# Nanobody recognition of an XRE family transcriptional regulator

The target is an XRE family transcriptional regulator from Rhodospirillales, or possibly one domain of it.

Target sequence: MTDRYIYHRDEFENDCIFFISEDLYEARTEKRLSLREVSYATGVPLEQIDLLECCPKEIDFRIIVKLLDFYQIRLNLGRDFFPDLPQDCLKKYFQP

Starting nanobody, numbered sequentially along the chain: QVQLVESGGGLVQAGGSLRLSCGASGTIVSRHPLGWYRQASGKQRELVASISRLGRTRYADSVKGRFTISRDNAKNTVYLQMNSLKPEDTAVYYCKATVDTEDSLEDYWGQGTQVTVSS

A model of the two together, with the target as the first chain:
Amino acid sequence: MTDRYIYHRDEFENDCIFFISEDLYEARTEKRLSLREVSYATGVPLEQIDLLECCPKEIDFRIIVKLLDFYQIRLNLGRDFFPDLPQDCLKKYFQP
Amino acid sequence: QVQLVESGGGLVQAGGSLRLSCGASGTIVSRHPLGWYRQASGKQRELVASISRLGRTRYADSVKGRFTISRDNAKNTVYLQMNSLKPEDTAVYYCKATVDTEDSLEDYWGQGTQVTVSS
């Protein structure tokens, strides 16, 4: 058996940041709020809100929490405990 | 000034395929979410497919697996590939862009292109 998975940690991290960025953008635009309106209401600099919505390389979680609170979005940490997780569910992060 | 122009509509037999194009001017398609909507005669306009700024796609349940939205940044164009067409897909198809500035959100619509699917 020579099929060793190589775990692509960076891809998983990037996917998480991508979905956070998408969710922040959607939360703002579904409420029809401009970047300036959110910046004024939260005290977060406009450029930081924009950066978080554009899949940044690094995130400041404190700013994310401020935005989630403003949008009234609950933060839930889901825990998947699958010791026998089907290989297809992890295939994206492991390449042959 | 943002303008969206749809093309690629027409008459097609059931089971056939069409590819709609939405060419944009006055904006860059990769900077804004774009979507395809359709309106059948006497019905409300409904979302068919959308693509986010970052490339996430979404589809109406009625078209999942048959339609594919895509974006070509070099041509500043968004496409809707429609496969396995059904008579109920007959509608005018519209392209929409939501242009997001620091101060405002504005929606822009194309003129629409007719798609007719015959039995």
């Amino acid at each position: 058996m020579t099929d060793r998975y190589i775990y692509h940690r960076d891809e998983f991290e990037n996917d998480c940041i991508f979905f956070i960025s998408e969710d922040l953008y959607e939360a703002r635009t579904e409420k029809r709020l401009s970047l300036r309106e959110v910046s004024y209401a939260t005290g977060v600099p406009l450029e930081q809100i924009d950066l978080l919505e554009c899949c940044p390389k690094e995130i400041d979680f404190r700013i994310i929490v401020k935005l989630l609170d403003f949008y009234q979005i609950r933060l839930n940490l889901g825990r998947d405990f699958f010791p026998d997780l089907p290989q297809d569910c992890l295939k994206k992060y492991f390449q042959p | 000034q943002v303008q969206l122009v749809e093309s690629g509509g027409g008459l097609v037999q059931a089971g056939g395929s069409l590819r709609l194009s939405c060419g944009a001017s006055g904006t860059i398609v990769s900077r804004h979410p774009l979507g395809w909507y359709r309106q059948a005669s006497g019905k409300q306009r409904e979302l068919v497919a959308s693509i986010s700024r970052l490339g996430r796609t979404r589809y109406a349940d009625s078209v999942k697996g048959r339609f594919t939205i895509s974006r070509d940044n070099a041509k500043n164009t968004v496409y809707l590939q429609m496969n396995s067409l059904k008579p109920e897909d007959t509608a005018v198809y519209y392209c929409k862009a939501t242009v997001d500035t620091e101060d405002s959100l504005e929606d822009y619509w194309g003129q629409g292109t007719q798609v007719t699917v015959s039995s």

All structures here are computed models, so every effect on binding is a prediction rather than a measurement.

## The helical face from target Phe18 to Arg32

Trial 1 makes the binder replacements L54F+L105Y. Leu54, in CDR2, rests on the target's Phe18 and Glu22, while Leu105, in CDR3, lies against its Thr29 and Arg32. The pair is predicted to be severely damaging, and the starting design remains the running best. The variant has no reliable bound arrangement, so its contacts cannot be read. One or both aromatic rings may be too bulky for a site that fits leucine.

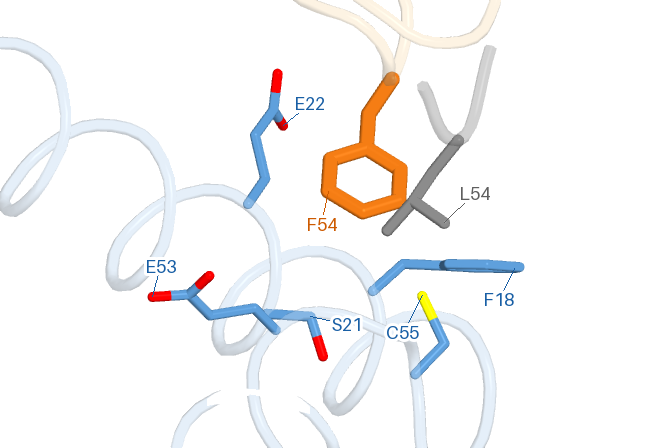
L54F is shown near target Phe18, Glu22 and Cys55, with the old side chain gray, the new one orange and target residues blue. Here and below, any dashes link polar atoms that lie close in one sampled model; only those that persist from model to model count as bonds in the text.

Trial 2 introduces P33K+T98L. The binder's Pro33, in CDR1, sits against target Tyr25, and its Thr98, in CDR3, only grazes target Arg32. Predicted affinity is higher, and this variant becomes the running best. Lys33 keeps the tyrosine contact and adds a salt bridge to target Glu26, while Leu98 settles onto target Thr29. Binder Leu54 also gains contact with target Cys54, and binder Leu105 with target Leu33. Lysine plausibly suits its site because its carbon chain can lie on a ring while its charged tip reaches an acid. Leucine offers more nonpolar surface than threonine, and either replacement could account for the gain.

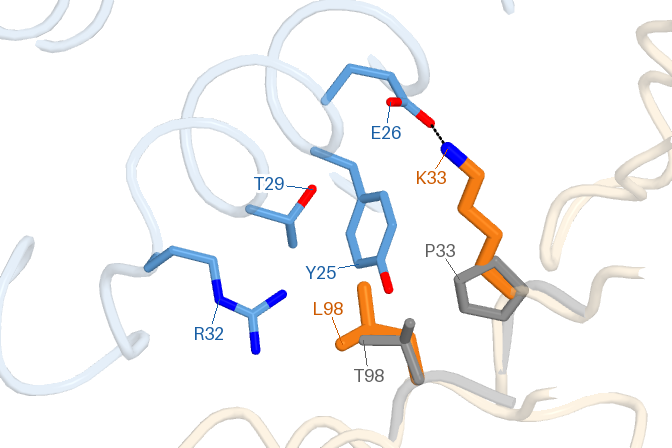
P33K+T98L is shown with target Tyr25, Glu26, Thr29 and Arg32.

In trial 3 the replacements are R58K+L105V. Binder Arg58, in CDR2, now makes only glancing contact with target Glu26, and Leu105 touches target Thr29, Arg32 and Leu33. The variant ranks about the same and is not carried forward. Lys58 has no lasting partner, and Val105 retains Thr29 and Arg32 but loses Leu33. New contacts from binder Asp100 to target Tyr25 and from the backbone of binder Glu102 to target Ser34 may offset these small losses.

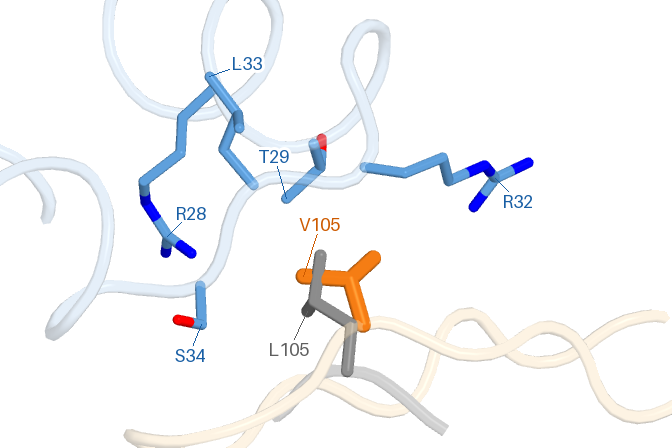
L105V is shown with target Thr29, Arg32 and Leu33.

## CDR3 and CDR2 around target Glu22, Arg28 and Thr29

Trial 4 combines L98Y+D100W in CDR3. Leu98 covers target Thr29, and Asp100 forms a salt bridge with target Arg28, although it also lies near the like-charged target Glu53. The variant ranks far worse than the running best, and modelling cannot place it on the target with confidence. Losing the salt bridge and crowding the loop with large rings are both plausible causes.

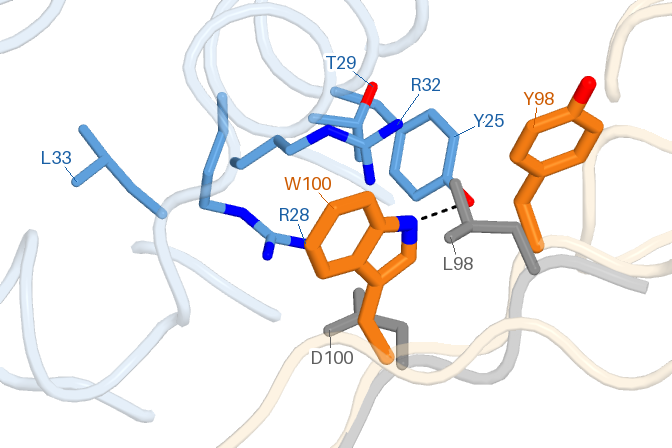
L98Y+D100W is shown with target Tyr25, Arg28 and Thr29.

Trial 5 applies D100M+L105M, replacing the binder aspartate that pairs with target Arg28 and the leucine that lies across target Thr29, Arg32 and Leu33. This is expected to hurt greatly, and no dependable binding geometry emerges. Methionine is flexible and smaller than tryptophan, so bulk seems a less likely explanation here. The missing negative charge at position 100 is a suspect shared with trial 4, though Met105 may contribute.

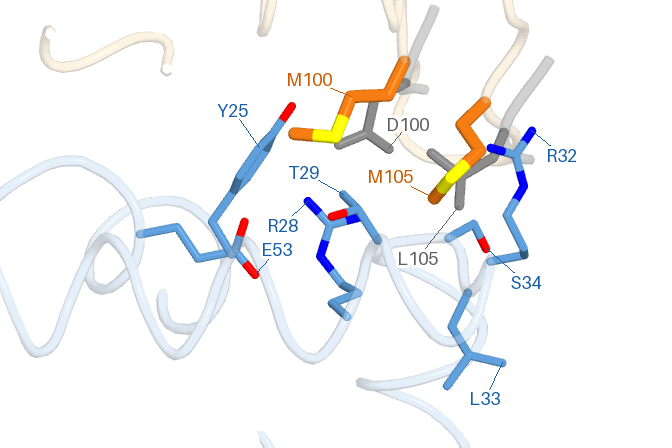
D100M+L105M is shown with target Arg28, Thr29, Arg32 and Leu33.

Trial 6 turns to S52G+L98H. The binder's Ser52, in CDR2, hydrogen bonds to target Glu22, and Leu98 provides the contact with target Thr29. Predicted affinity is far lower, with the binder's position left uncertain. Glycine removes the side chain and may loosen the loop, while histidine puts a polar ring where leucine fitted. Their effects cannot be separated.

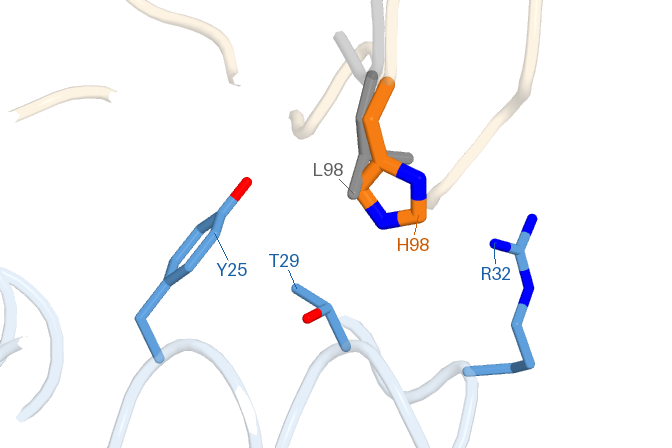
L98H is shown with target Tyr25, Thr29 and Arg32.

The replacements in trial 7 are S52K+L105F, at the binder serine bonded to target Glu22 and the leucine resting on target Thr29, Arg32 and Leu33. Together they are predicted to be strongly damaging, and again no convincing complex forms. Lysine might seem a natural partner for a glutamate, but its length may not fit this site. The ring at position 105, which recalls trial 1, could equally be responsible.

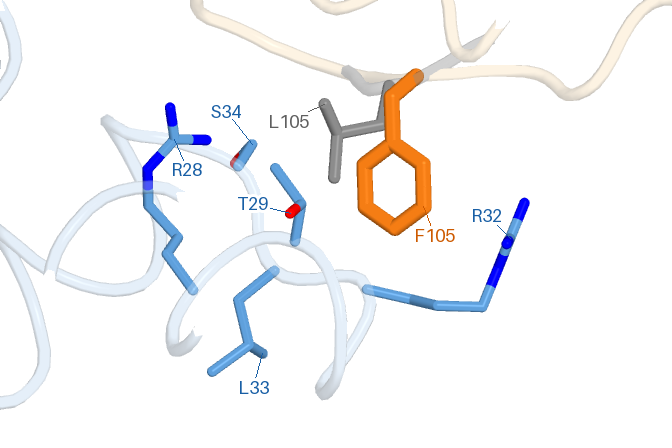
L105F is shown with target Thr29, Arg32 and Leu33.

## The patch around target Phe18, Tyr25 and Cys54

Trial 8 pairs L54F+L98D. In the running best, binder Leu54 nestles among target Phe18, Glu22, Cys54 and Cys55, and Leu98 meets target Thr29. The variant ranks worse and is set aside. Phe54 keeps Phe18 and the cysteines but loses Glu22, while Asp98 leaves Thr29 and only brushes target Tyr25 and Arg32. Binder Leu105 loses target Leu33, and binder Lys96 comes near the like-charged target Arg32. A new salt bridge from binder Arg56 to target Glu22 apparently cannot make up for these changes.

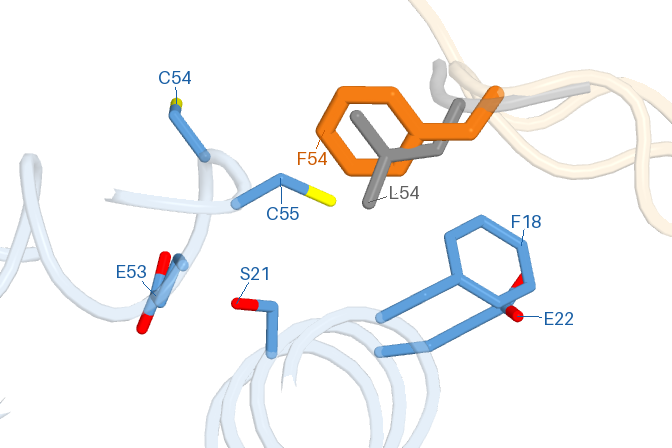
L54F is shown with target Phe18, Glu22, Cys54 and Cys55.

Trial 9 makes R53P+R58Y in CDR2. Binder Arg53 leans on target Tyr25 and hydrogen bonds to the backbone of target Glu53, while Arg58 scarcely reaches target Glu26. The pair is predicted to be tolerated, leaving the running best unchanged. Pro53 preserves the tyrosine contact without the hydrogen bond, and Tyr58 finds no steady partner. Binder Arg31 gains a salt bridge to target Asp50, and binder Arg56 loses target Phe18. Neither replaced arginine appears essential, although the new bridge may mask a cost.

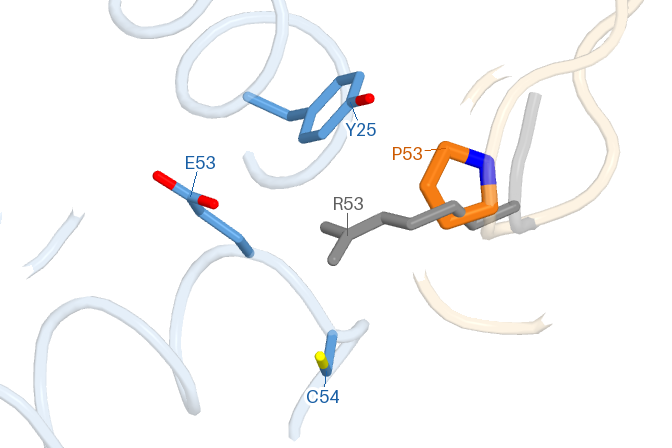
R53P is shown with target Tyr25, Glu53 and Cys54.

Trial 10, L54I+L98I, exchanges the binder leucines on the target's Phe18 and cysteine patch and on its Thr29 for their isomer. Predicted affinity is lower. Ile54 holds target Phe18, Glu22 and Cys54 but loses Cys55, and Ile98 slips off Thr29, making only faint contact with target Tyr25 and Arg32. Binder Arg53 gains a salt bridge to target Glu53 but also approaches the like-charged target Arg28. Isoleucine branches closer to the backbone than leucine, so shape probably matters at one or both sites, beyond hydrophobicity alone.

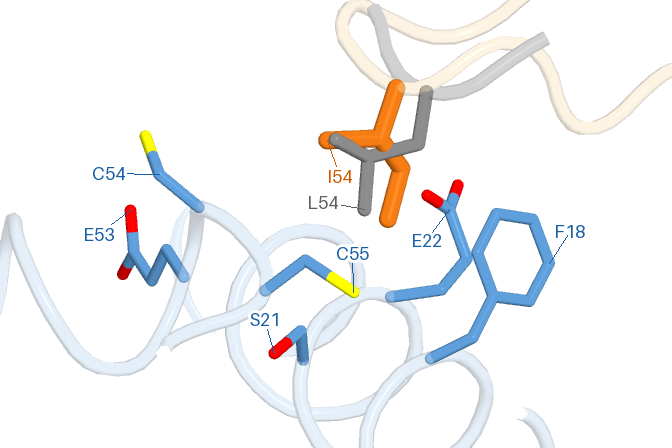
L54I is shown with target Phe18, Glu22, Cys54 and Cys55.

Trial 11 brings in R53D+L98D, replacing the binder arginine that touches target Tyr25 and the Glu53 backbone, and the leucine on target Thr29. The variant ranks far worse. Asp53 makes no sustained contact, and neighboring Leu54 loses target Cys54. Asp98 forms a salt bridge to target Arg32 but gives up Thr29. Since proline was tolerated at position 53, the loss of arginine alone is an unlikely cause. An acid there may be repelled by target Asp50 and Glu53, adding to any cost of Asp98.

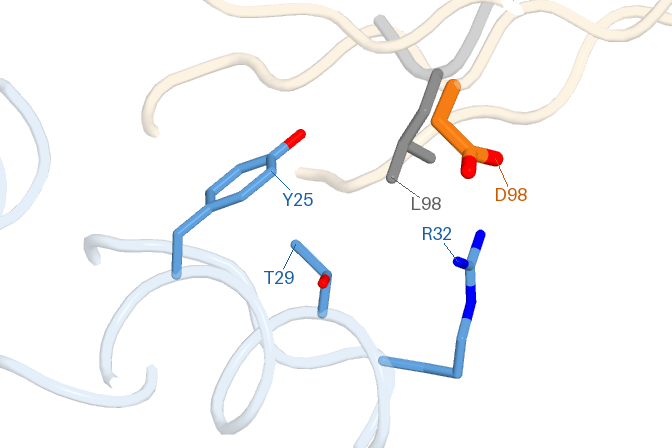
L98D is shown with target Tyr25, Thr29 and Arg32.

Trial 12 tests L54M+D100W. Binder Leu54 occupies the patch formed by target Phe18, Glu22 and the cysteines, and Asp100 pairs with target Arg28. A large drop in affinity is predicted, and the model yields no trustworthy placement. Every variant lacking Asp100 has behaved this way, which suggests that its salt bridge is an anchor and leaves the effect of Met54 unknown.

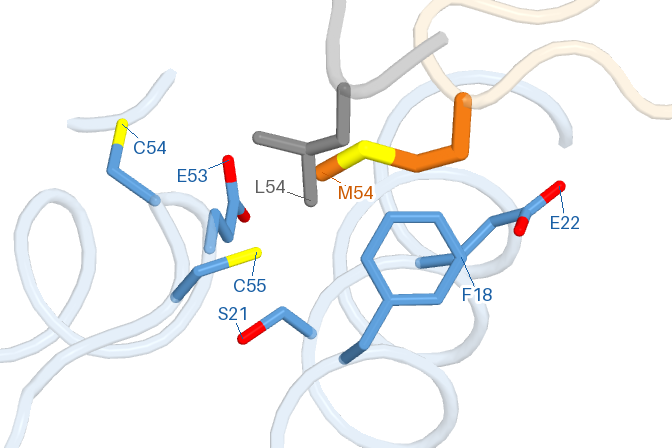
L54M is shown with target Phe18, Glu22, Cys54 and Cys55.

## The target segment from Arg32 to Arg36

Trial 13 shortens CDR3 side chains with E102D+L105V. Binder Glu102 engages target Arg36 through both a backbone hydrogen bond and a salt bridge, and also touches target Leu46. Leu105 spans target Thr29, Arg32 and Leu33. Predicted affinity is essentially unchanged, and the running best stands. Asp102 keeps the glutamate's contacts and adds backbone hydrogen bonds with target Ser34 and Leu35, while Val105 again loses Leu33. Charge and backbone position seem to matter more than length at position 102.

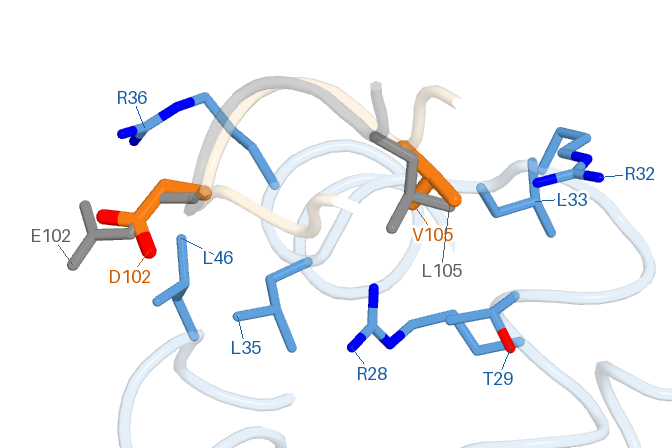
E102D+L105V is shown with target Thr29, Arg32, Leu35, Arg36 and Leu46.

## Target Tyr25 and the surrounding acids

Trial 14 introduces H32N+S52I. The binder's His32, in CDR1, has no regular target partner, and Ser52 hydrogen bonds to target Glu22. The pair is predicted to be advantageous and joins the running best. Asn32 only skims target Tyr25, but Ile52 fits against target Glu22, Tyr25 and Glu26. The backbones of binder Arg31 and Lys33 gain hydrogen bonds to Tyr25, and Arg31 pairs with target Asp50. In exchange, Lys33 loses its bridge to Glu26, binder Arg53 its bond to the target Glu53 backbone, and binder Arg56 its contact with target Phe18.

The serine's hydrogen bond thus appears dispensable. Isoleucine probably fills space against the tyrosine ring and the glutamates' carbon chains in a way that glycine and lysine may not, though Asn32 could share the credit.

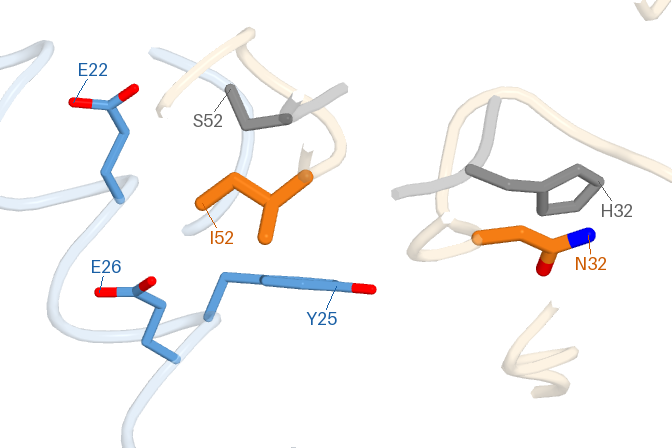
H32N+S52I is shown with target Glu22, Tyr25 and Glu26.

Trial 15 makes R53K+T101Y. Binder Arg53 now rests on target Tyr25 and Cys54 and forms a salt bridge with target Asp50. Thr101, in CDR3, lightly touches target Ser34 and Leu35. The variant ranks better and becomes the running best. Lys53 keeps Tyr25 and bridges to both target Asp50 and Glu53, whereas Tyr101 merely grazes Ser34. Binder Leu54 and Leu98 regain target Cys55 and Thr29, respectively, while binder Arg31 loses its bonds to Tyr25 and Asp50. Lysine's fit between the acids is the likelier source of the gain, consistent with the poor showing of aspartate here, but it is not tested alone.

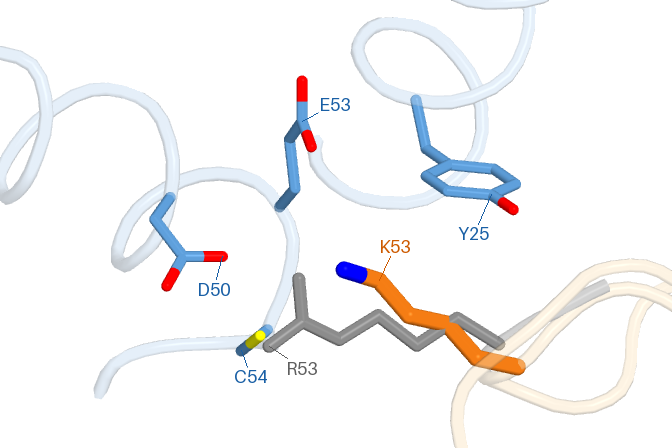
R53K is shown with target Tyr25, Asp50, Glu53 and Cys54.

Trial 16 combines N32D+R56L. Binder Asn32 is in marginal contact with target Tyr25. Arg56, in CDR2, now forms salt bridges with target Glu22, Asp23 and Glu26, as well as a backbone hydrogen bond to Glu22. The pair is expected to hurt badly and is not kept. Asp32 remains marginal, and Leu56 lies on target Phe18 and Glu22 without the arginine's polar bonds. Binder Lys53 loses its bridge to target Asp50, although binder Arg31 and Lys33 recover theirs to Asp50 and Glu26. Removing a positive charge from this acidic cluster is the likely cause, and the added negative charge may compound it.

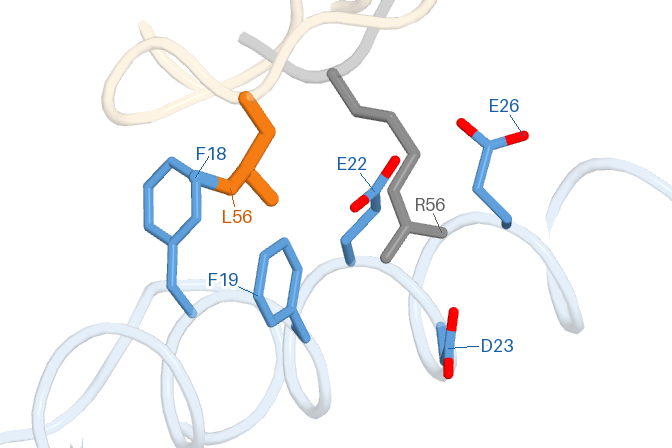
R56L is shown with target Phe18, Glu22, Asp23 and Glu26.

## The whole interface

The overall best design comes from trial 15 and carries H32N+P33K+S52I+R53K+T98L+T101Y. It ranks far better than the starting nanobody, and its predicted interface is moderately confident.

Final sequence: QVQLVESGGGLVQAGGSLRLSCGASGTIVSRNKLGWYRQASGKQRELVASIIKLGRTRYADSVKGRFTISRDNAKNTVYLQMNSLKPEDTAVYYCKALVDYEDSLEDYWGQGTQVTVSS

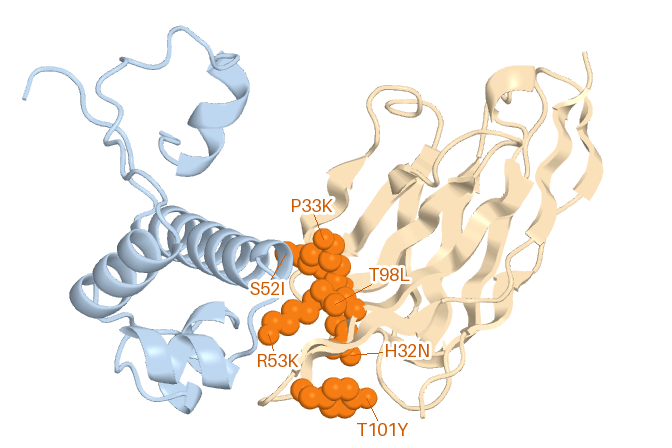
The final complex is shown with the target pale blue, the binder pale orange and the side chains that differ from the start as orange spheres.

The predictions favor a binder that matches the target's opposite charges region by region. Positive side chains in CDR2 meet the acids: Lys53 pairs with target Asp50 and Glu53, and Arg56 with target Glu22, Asp23 and Glu26. Binder Arg58 also reaches Glu26, but seemed replaceable earlier. Negative side chains in CDR3 meet the target's arginines: Asp100 pairs with Arg28, Glu102 and Asp103 with Arg36, and Asp107 with Arg32. Position 102 accepts either acid, and its backbone bonds to target Leu35 and Arg36.

Between these charges, the predictions favor aliphatic packing of a particular shape. Binder Lys33 and Ile52 cover target Tyr25, Leu54 fits against target Phe18 and the cysteines, Leu98 covers target Thr29, and leucine or valine serves at position 105.

They argue against removing the charge of binder Asp100 or Arg56, placing acids at positions 53 or 98, exchanging Leu54 or Leu98 for isoleucine, and putting rings at positions 54, 98 or 105. Because every trial makes two replacements, each of these preferences is an inference from paired changes.